User: The target is a bacterial addiction module antidote protein of the HigA family.

Target sequence: MHIPANRPPTHPGKILKEEFLILMGITQQELANQLKMSYQRISEIVNEKRGISESTALRLAKFFDTSVEFWFNLQRACNLYYAQKKNLKY

Starting binder: HEKEAVDLEELEAMKSFLELLDFHSKWFDKNEKDPDEEQKKALERVYEHHETFVEEFEEIAEKNPGNEELQEIFERASKRFPELGALVKEAQ

The two are predicted to dock like this:
């Protein structure tokens, strides 16, 4: 899998929604409650309006029993893609 | 050396995908019972997502035969993906 030059990498919020929440039958409200986060913040993440912060990555990793690096790497791929796009003057 | 170069971000993405594949395999192994229709659709999307990534990993590994880390990642994904496929089929 290459990071395609013409399309963004999959946002971690989409992964969270489609490959964790829907798959496991967990609602966004239930996740918000379990992570002790506001529903609004969870909703913004899964709708790709907000990235995953370090605090959120730690909470997700604990709840889902993934590595913290998993969430960091997904977010970093997105951050680098858009940073490169802003610096395409070369 | 275009054939020898896999940028760091591509390698990290492959590692994250392998972790995701491991996660889904473990989850299905423990939670295979009686998914509802929305969960069945999610299972199909997960399967297709992993199938696409494993195919891409194969291409990268073929272009970089001397890169032991890439070969190991591909080998682990190639072993795990059929196991996930069997679990997805059982759930349907």
């Amino acid at each position: 899998m290459h990071i395609p030059a013409n399309r963004p990498p999959t946002h971690p919020g989409k992964i969270l929604k489609e490959e964790f929440l829907i798959l496991m039958g967990i609602t966004q409200q239930e996740l918000a409650n379990q992570l002790k986060m506001s529903y609004q913040r969870i909703s913004e993440i899964v709708n790709e309006k907000r990235g995953i912060s370090e605090s959120t990555a730690l909470r997700l990793a604990k709840f889902f029993d993934t590595s913290v690096e998993f969430w960091f790497n997904l977010q970093r791929a997105c951050n680098l893609y858009y940073a490169q796009k802003k610096n395409l003057k070369y | 050396h275009e054939k020898e170069a896999v940028d760091l971000e591509e390698l990290e993405a492959m590692k994250s995908f392998l972790e995701l594949l491991d996660f889904h395999s473990k989850w299905f192994d423990k939670n295979e019972k009686d998914p509802d229709e929305e969960q069945k659709k999610a299972l199909e999307r997960v399967y297709e997502h992993h199938e696409t990534f494993v195919e891409e990993f194969e291409e990268i590994a073929e272009k970089n035969p001397g890169n032991e880390e890439l070969q190991e990642i591909f080998e682990r994904a190639s072993k795990r993906f059929p196991e996930l496929g069997a679990l997805v089929k059982e759930a349907q």

Expert: All structures and effects described here are a structural model's predictions, plausible but unverified by measurement.

User: If L20F and F53W were adopted, would they be worth keeping for binding?

Expert: No, predicted binding declines sharply. In the starting design, the binder's Leu20 on helix 1 rests against target Phe20 and Phe70, while its Phe53 on helix 2 makes no consistent contact. The mutant cannot be placed reliably on the target. The larger rings may cause crowding, but neither can be singled out.

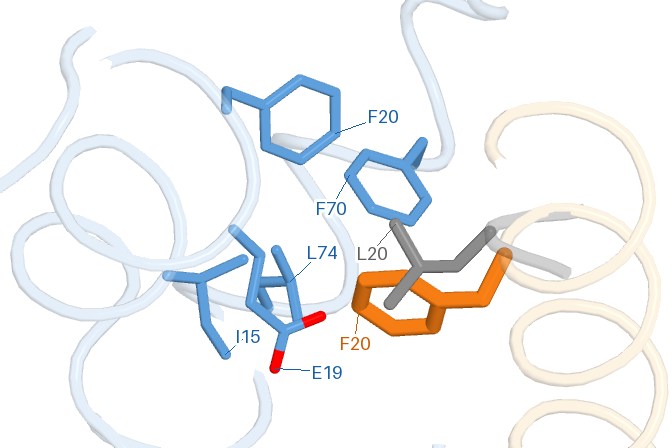
L20F near target Ile15, Phe20, Phe70 and Leu74, with the old side chain gray, the new one orange and target residues blue. In every panel, a dashed line is a polar contact in that particular model; some don't hold up in repeat predictions, and the text doesn't count them.

User: Would you expect Q39E with H49N to help the binder engage the target?

Expert: No, the pair should hinder engagement. On binder helix 2, Gln39 hydrogen-bonds to the backbone of target Leu23, and His49 to target Glu19. Both bonds disappear: glutamate lacks glutamine's donor group, and asparagine may be too short. A new bond from binder His24 to target Glu19 apparently cannot compensate.

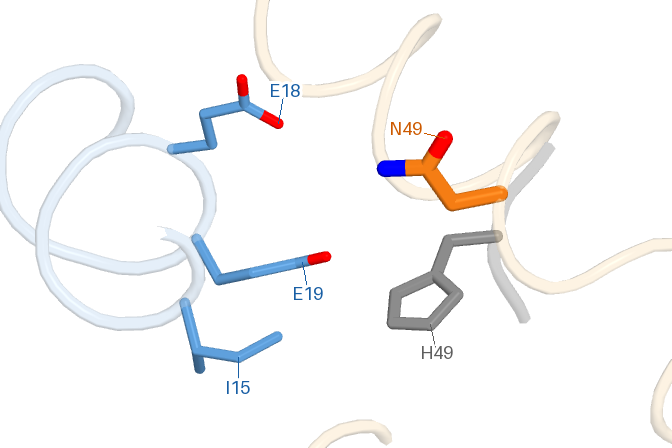
H49N with target Ile15, Glu18 and Glu19.

User: Is the E10Y, F23M mutant a gain, a loss or neutral for binding?

Expert: A large predicted loss. On binder helix 1, Glu10 touches target His2, and Phe23 nestles among target Phe20, Met24, Phe64 and Thr66. The mutant has no dependable bound position. Flexible methionine may fill that largely hydrophobic patch less well than a ring, though the tyrosine could also be responsible.

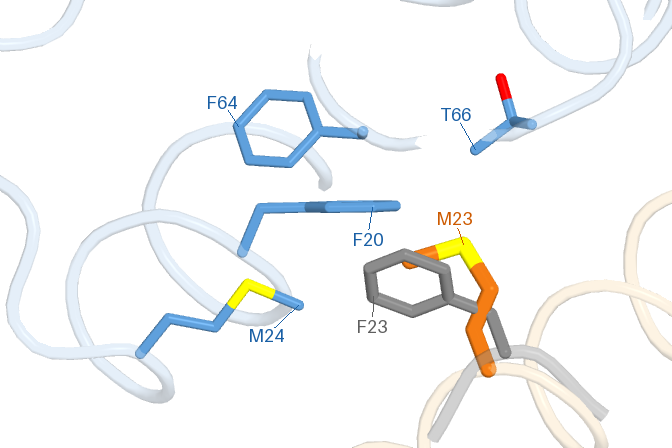
F23M with target Phe20, Met24, Phe64 and Thr66.

User: Would the binder bind better or worse after E38R?

Expert: Neither, it should be similar. The binder's Glu38 on helix 2 leans on target Ile22, which arginine only grazes. Charge seems to matter little here, and the starting design remains the running best.

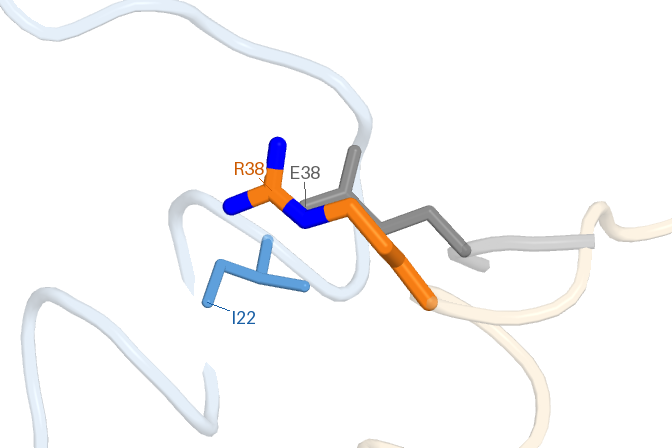
E38R beside target Ile22.

User: Is binding worse or better with S16K and E38D?

Expert: Much worse, by prediction. The binder's Ser16 on helix 1 lies against target Phe70 and hydrogen-bonds to target Asn73. The mutant yields no trustworthy complex. Since position 38 tolerates arginine, I suspect the long, charged lysine in serine's small space, but the aspartate is not tested alone.

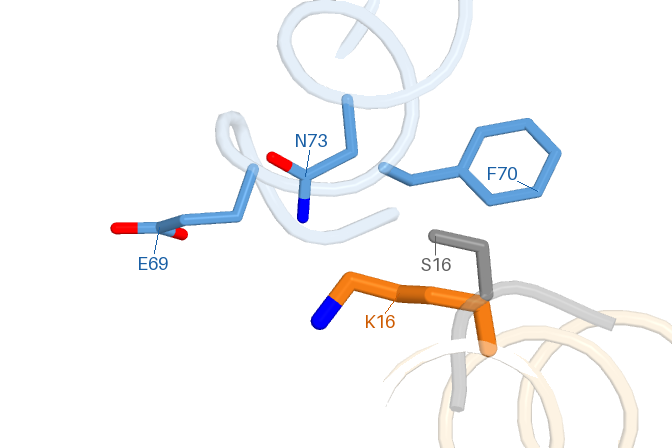
S16K with target Glu69, Phe70 and Asn73.

User: Good or bad for binding: A42W?

Expert: Bad, the model suggests. The binder's Ala42 on helix 2 fits against target Ile22 and Leu23. Tryptophan also reaches target Glu19 and hydrogen-bonds to the backbone of target Glu18, but the binder shifts, and its Leu43, Val46 and His49 lose packing. The bulky ring probably displaces the helix.

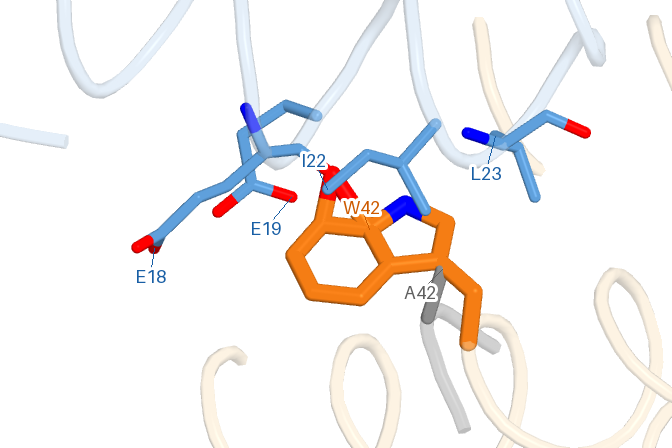
A42W with target Glu18, Glu19, Ile22 and Leu23.

User: Would F23W be worth keeping?

Expert: Yes, computed binding improves. Tryptophan preserves the binder's contacts with target Phe20 and Met24, and trades packing against target Phe64 and Thr66 for a hydrogen bond to the Phe64 backbone. Its ring NH, which phenylalanine lacks, plausibly explains the gain, even though binder Ala42 slips off target Ile22. This mutant becomes the running best.

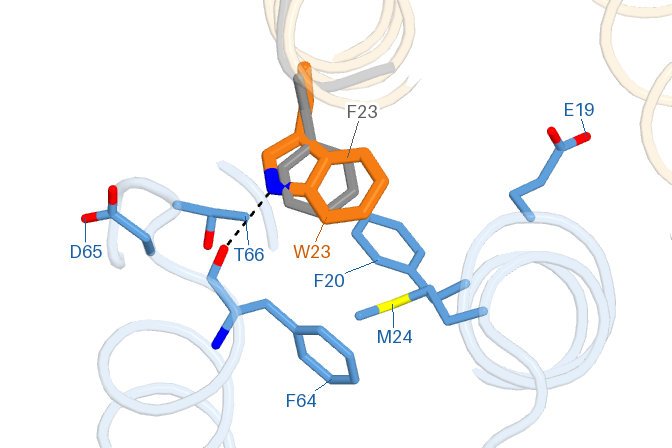
F23W with target Phe20, Met24, Phe64 and Thr66.

User: Would you expect V6A and E10M to help engagement?

Expert: No, predicted engagement seems unaffected. The binder's Val6, in a loop, touches target Met1, and its Glu10 touches target His2. Alanine loses its contact and methionine merely brushes Met1. Binder Arg45 gains a salt bridge to target Glu18 while binder Glu12 loses its bond to target Asn73, so the changes may cancel. Neither mutation is kept.

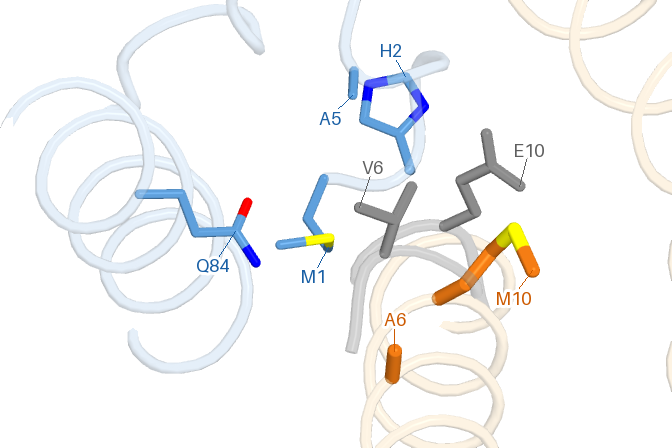
E10M and V6A near target Met1, His2 and Ala5.

User: How would you label H24L: gain, loss or neutral?

Expert: Loss, and the model makes it a large one. The binder's His24 on helix 1 lies against target Glu19 and hydrogen-bonds to its backbone. Leucine cannot make that bond and hardly reaches the target. Binder Trp27, Phe28 and His49 also lose packing, suggesting that the histidine anchors its surroundings.

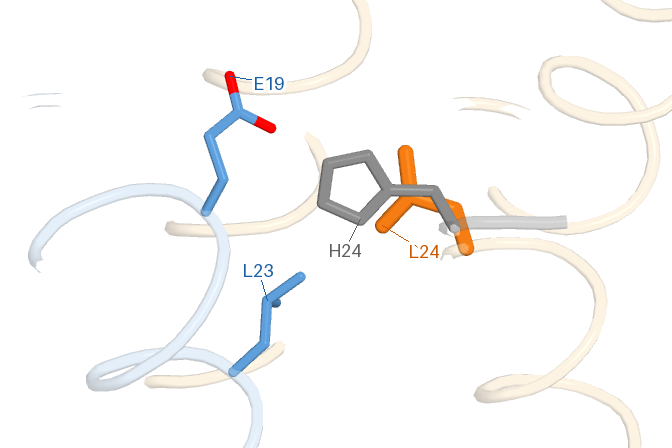
H24L with target Glu19 and Leu23.

User: Would it bind better or worse after E12Q and S16N?

Expert: Better, it is predicted. On binder helix 1, Gln12 gives up glutamate's hydrogen bond to target Asn73. Asn16, however, retains serine's contacts with target Phe70 and Asn73 and adds a bond to the Phe70 backbone, perhaps through its amide's extra reach. Binder Glu9 also gains a salt bridge to target Arg76, and binder Ile60 meets target Ile3. The credit cannot be divided, and both mutations join F23W in the running best.

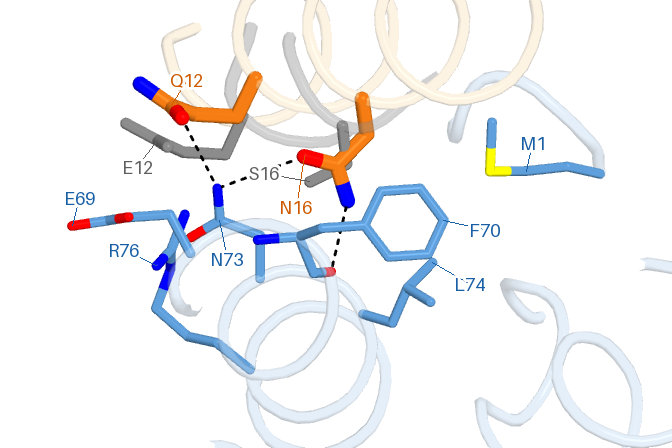
S16N and E12Q with target Phe70, Asn73 and Arg76.

User: Is binding worse or better with H24L and V46S together?

Expert: Far worse in the model. Binder Leu24 again lacks the bond to the target Glu19 backbone. On binder helix 2, Val46 only skims target Glu18 and Glu19, and serine there bonds to Glu19. Yet binder Trp27, Phe28 and Ala42 lose packing against target Leu23 or Met24, much as with H24L alone.

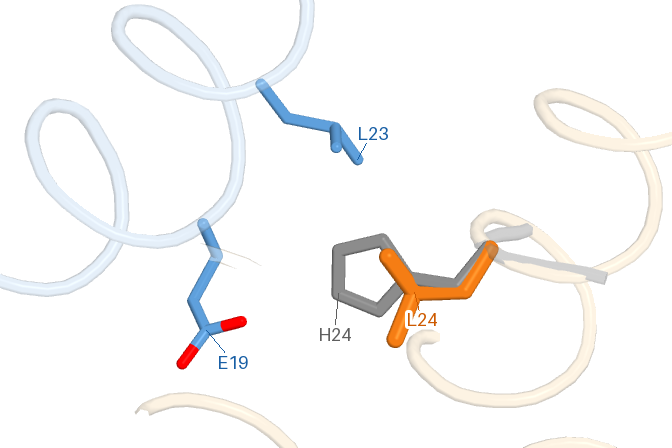
H24L beside target Glu19 and Leu23.

User: Good or bad for binding: V46S by itself?

Expert: Predicted to be very bad. Binder Ser46 bonds to target Glu19, but binder His49 loses its own bond to that residue, and binder Ile60 leaves target Ile3. Serine may compete with the histidine or support the helix less well than valine; the contacts don't fully explain so large a drop.

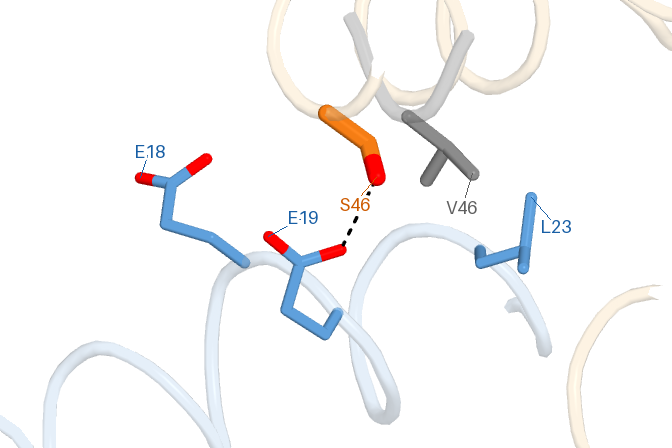
V46S with target Glu18, Glu19 and Leu23.

User: If W23Y were adopted, would it be worth keeping?

Expert: No, modelled binding declines. Like the binder's Trp23, tyrosine contacts target Phe20 and Met24 and bonds to the target Phe64 backbone, and it adds packing against Phe64 and Thr66. These contacts don't account for the loss, though tryptophan's broader ring may fit better.

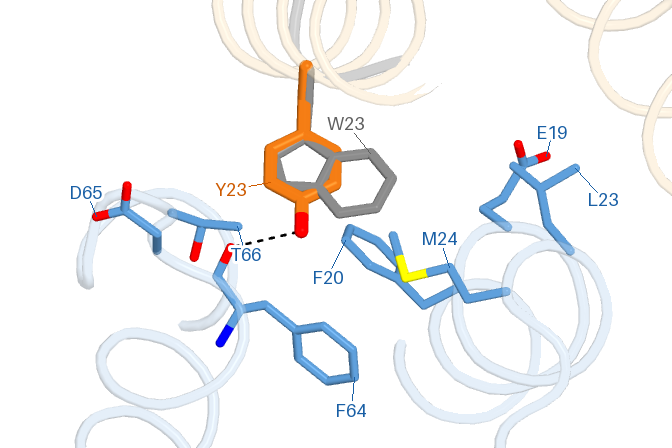
W23Y with target Phe20, Met24, Phe64 and Thr66.

User: Would you expect E4R with L43A to help?

Expert: Yes, the pair should help. Binder position 4, in a loop, makes no lasting target contact as glutamate or arginine. On binder helix 2, Leu43 presses against target Leu23, which alanine scarcely reaches. The contacts leave the gain unexplained; relieved crowding and altered charge are both possible. Both mutations enter the running best.

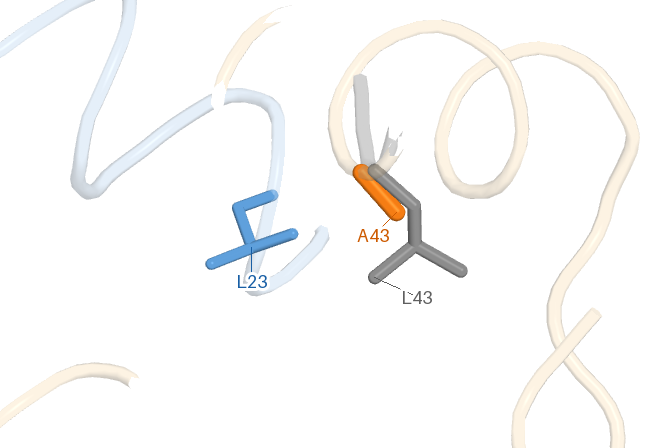
L43A beside target Leu23.

User: Gain, loss or neutral: V46S with H49R?

Expert: A predicted loss. In the running best, binder Val46 rests against target Leu23, while binder His49 touches target Met1 and bonds to target Glu19. Serine swaps its hydrophobic contact for a bond to Glu19, and arginine leaves Met1 to form salt bridges with target Glu18 and Glu19. The added polar contacts apparently don't repay the lost packing.

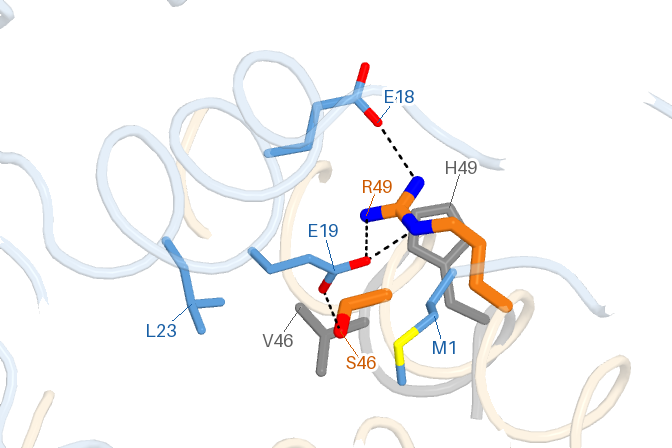
H49R and V46S with target Met1, Glu18, Glu19 and Leu23.

User: Would it bind better or worse after H49R alone?

Expert: Neither, binding should be similar. Binder Arg49 pairs with target Glu18 and Glu19, a natural charge match, but gives up histidine's contact with target Met1. The exchange looks even, which points to V46S as the cause of the previous loss. His49 stays.

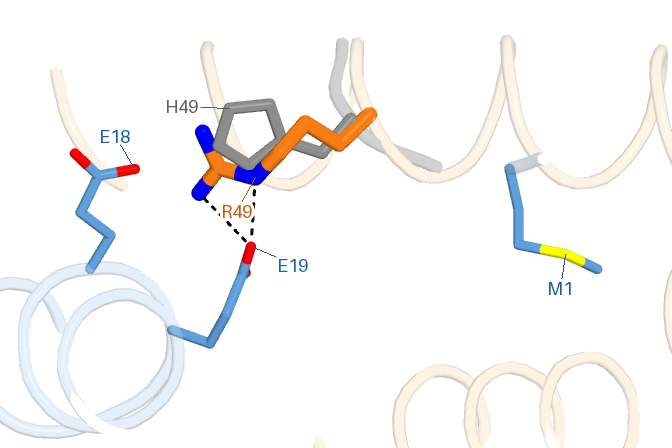
H49R with target Met1, Glu18 and Glu19.

User: Is binding worse or better with F28Y and H49R?

Expert: Worse, according to the prediction. Binder Arg49 makes the same salt bridges, and on binder helix 1 Tyr28 touches target Leu23 just as Phe28 does. Since H49R alone is neutral, F28Y is the likely cause. The contacts don't show why, but a hydroxyl may suit this hydrophobic spot poorly.

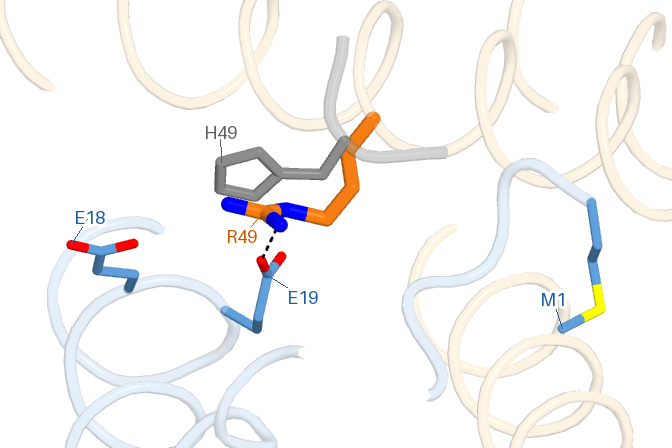
H49R near target Met1, Glu18 and Glu19.

User: Good or bad for binding: H24L with F28Y?

Expert: Very bad, as computed. Binder Leu24 forfeits the bond to the target Glu19 backbone, binder Tyr28 comes away from target Leu23, and binder His49 loses its bond to Glu19. The drop resembles that of the other H24L mutants, so the tyrosine's share is unclear.

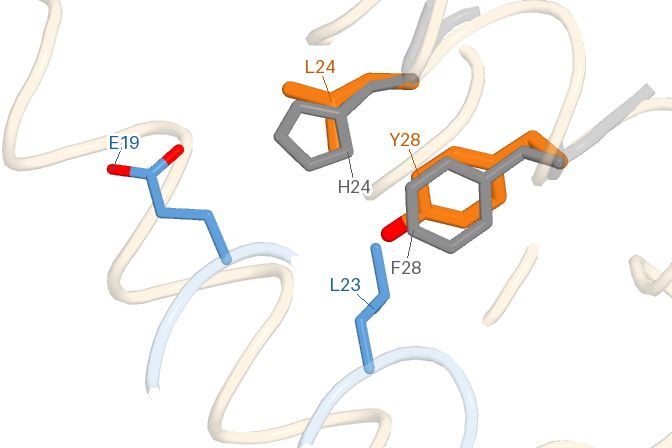
H24L and F28Y with target Glu19 and Leu23.

User: Would V46S and E75K be worth keeping?

Expert: No, predicted binding falls steeply. Binder Ser46 again exchanges packing against target Leu23 for a bond to target Glu19. Binder position 75, on helix 3, has no regular target contact with either side chain. Serine is the likelier cause, since every mutant carrying it fares worse.

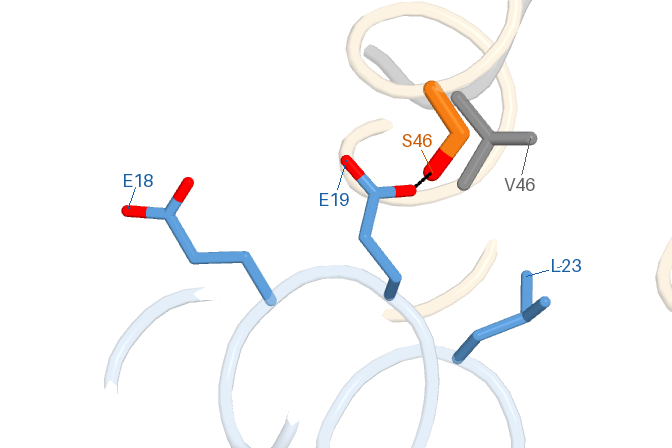
V46S near target Glu18, Glu19 and Leu23.

User: Which design is best overall?

Expert: The one carrying E4R, E12Q, S16N, F23W and L43A. It is predicted to bind far better than the starting design, and its interface is modelled with confidence.

Its sequence: HEKRAVDLEELQAMKNFLELLDWHSKWFDKNEKDPDEEQKKAAERVYEHHETFVEEFEEIAEKNPGNEELQEIFERASKRFPELGALVKEAQ

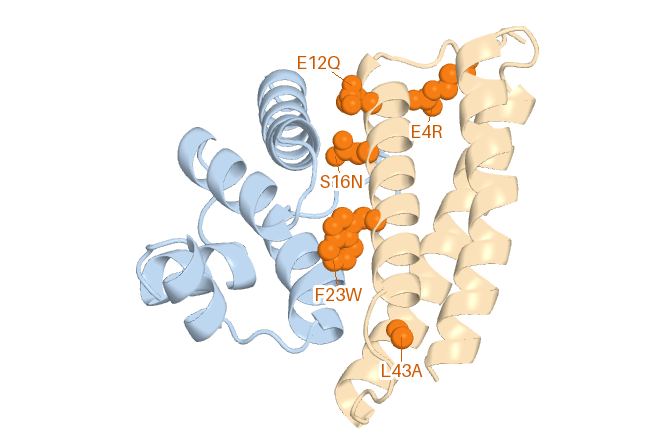
The whole final complex, with the target pale blue, the binder pale orange and the side chains that differ from the start as orange spheres.

User: What does this target want from a binder?

Expert: The predictions favor hydrophobic packing combined with hydrogen bonds to the target's backbone, chiefly from binder helix 1. Position 23 does best as tryptophan, covering target Phe20 and Met24 and bonding to the Phe64 backbone. His24 bonds to the target Glu19 backbone, and Asn16, favored together with Gln12, bonds to target Phe70 and Asn73. Binder Leu20 lies against target Phe20 and Phe70, while binder Glu9 and Glu19 meet target Arg76 and Ser67, respectively.

Around target Ile22, Leu23 and Met24, the model prefers nonpolar binder side chains: rings at Trp27 and Phe28, and compact ones at Ala42, Val46 and, alongside Arg4, Ala43. Binder Gln39 adds a bond to the Leu23 backbone. Histidine or arginine at 49 suits target Glu19, and binder Phe53, Phe57 and Ile60 cover target Met1 and Ile3.

The predictions argue against leucine at binder position 24, serine at 46, tryptophan at 42, tyrosine at 23 and probably tyrosine at 28. Phenylalanine at 20, methionine at 23 and lysine at 16 are suspect, though seen only in pairs. An added hydrogen bond or salt bridge is not expected to help by default, especially when it costs existing contacts.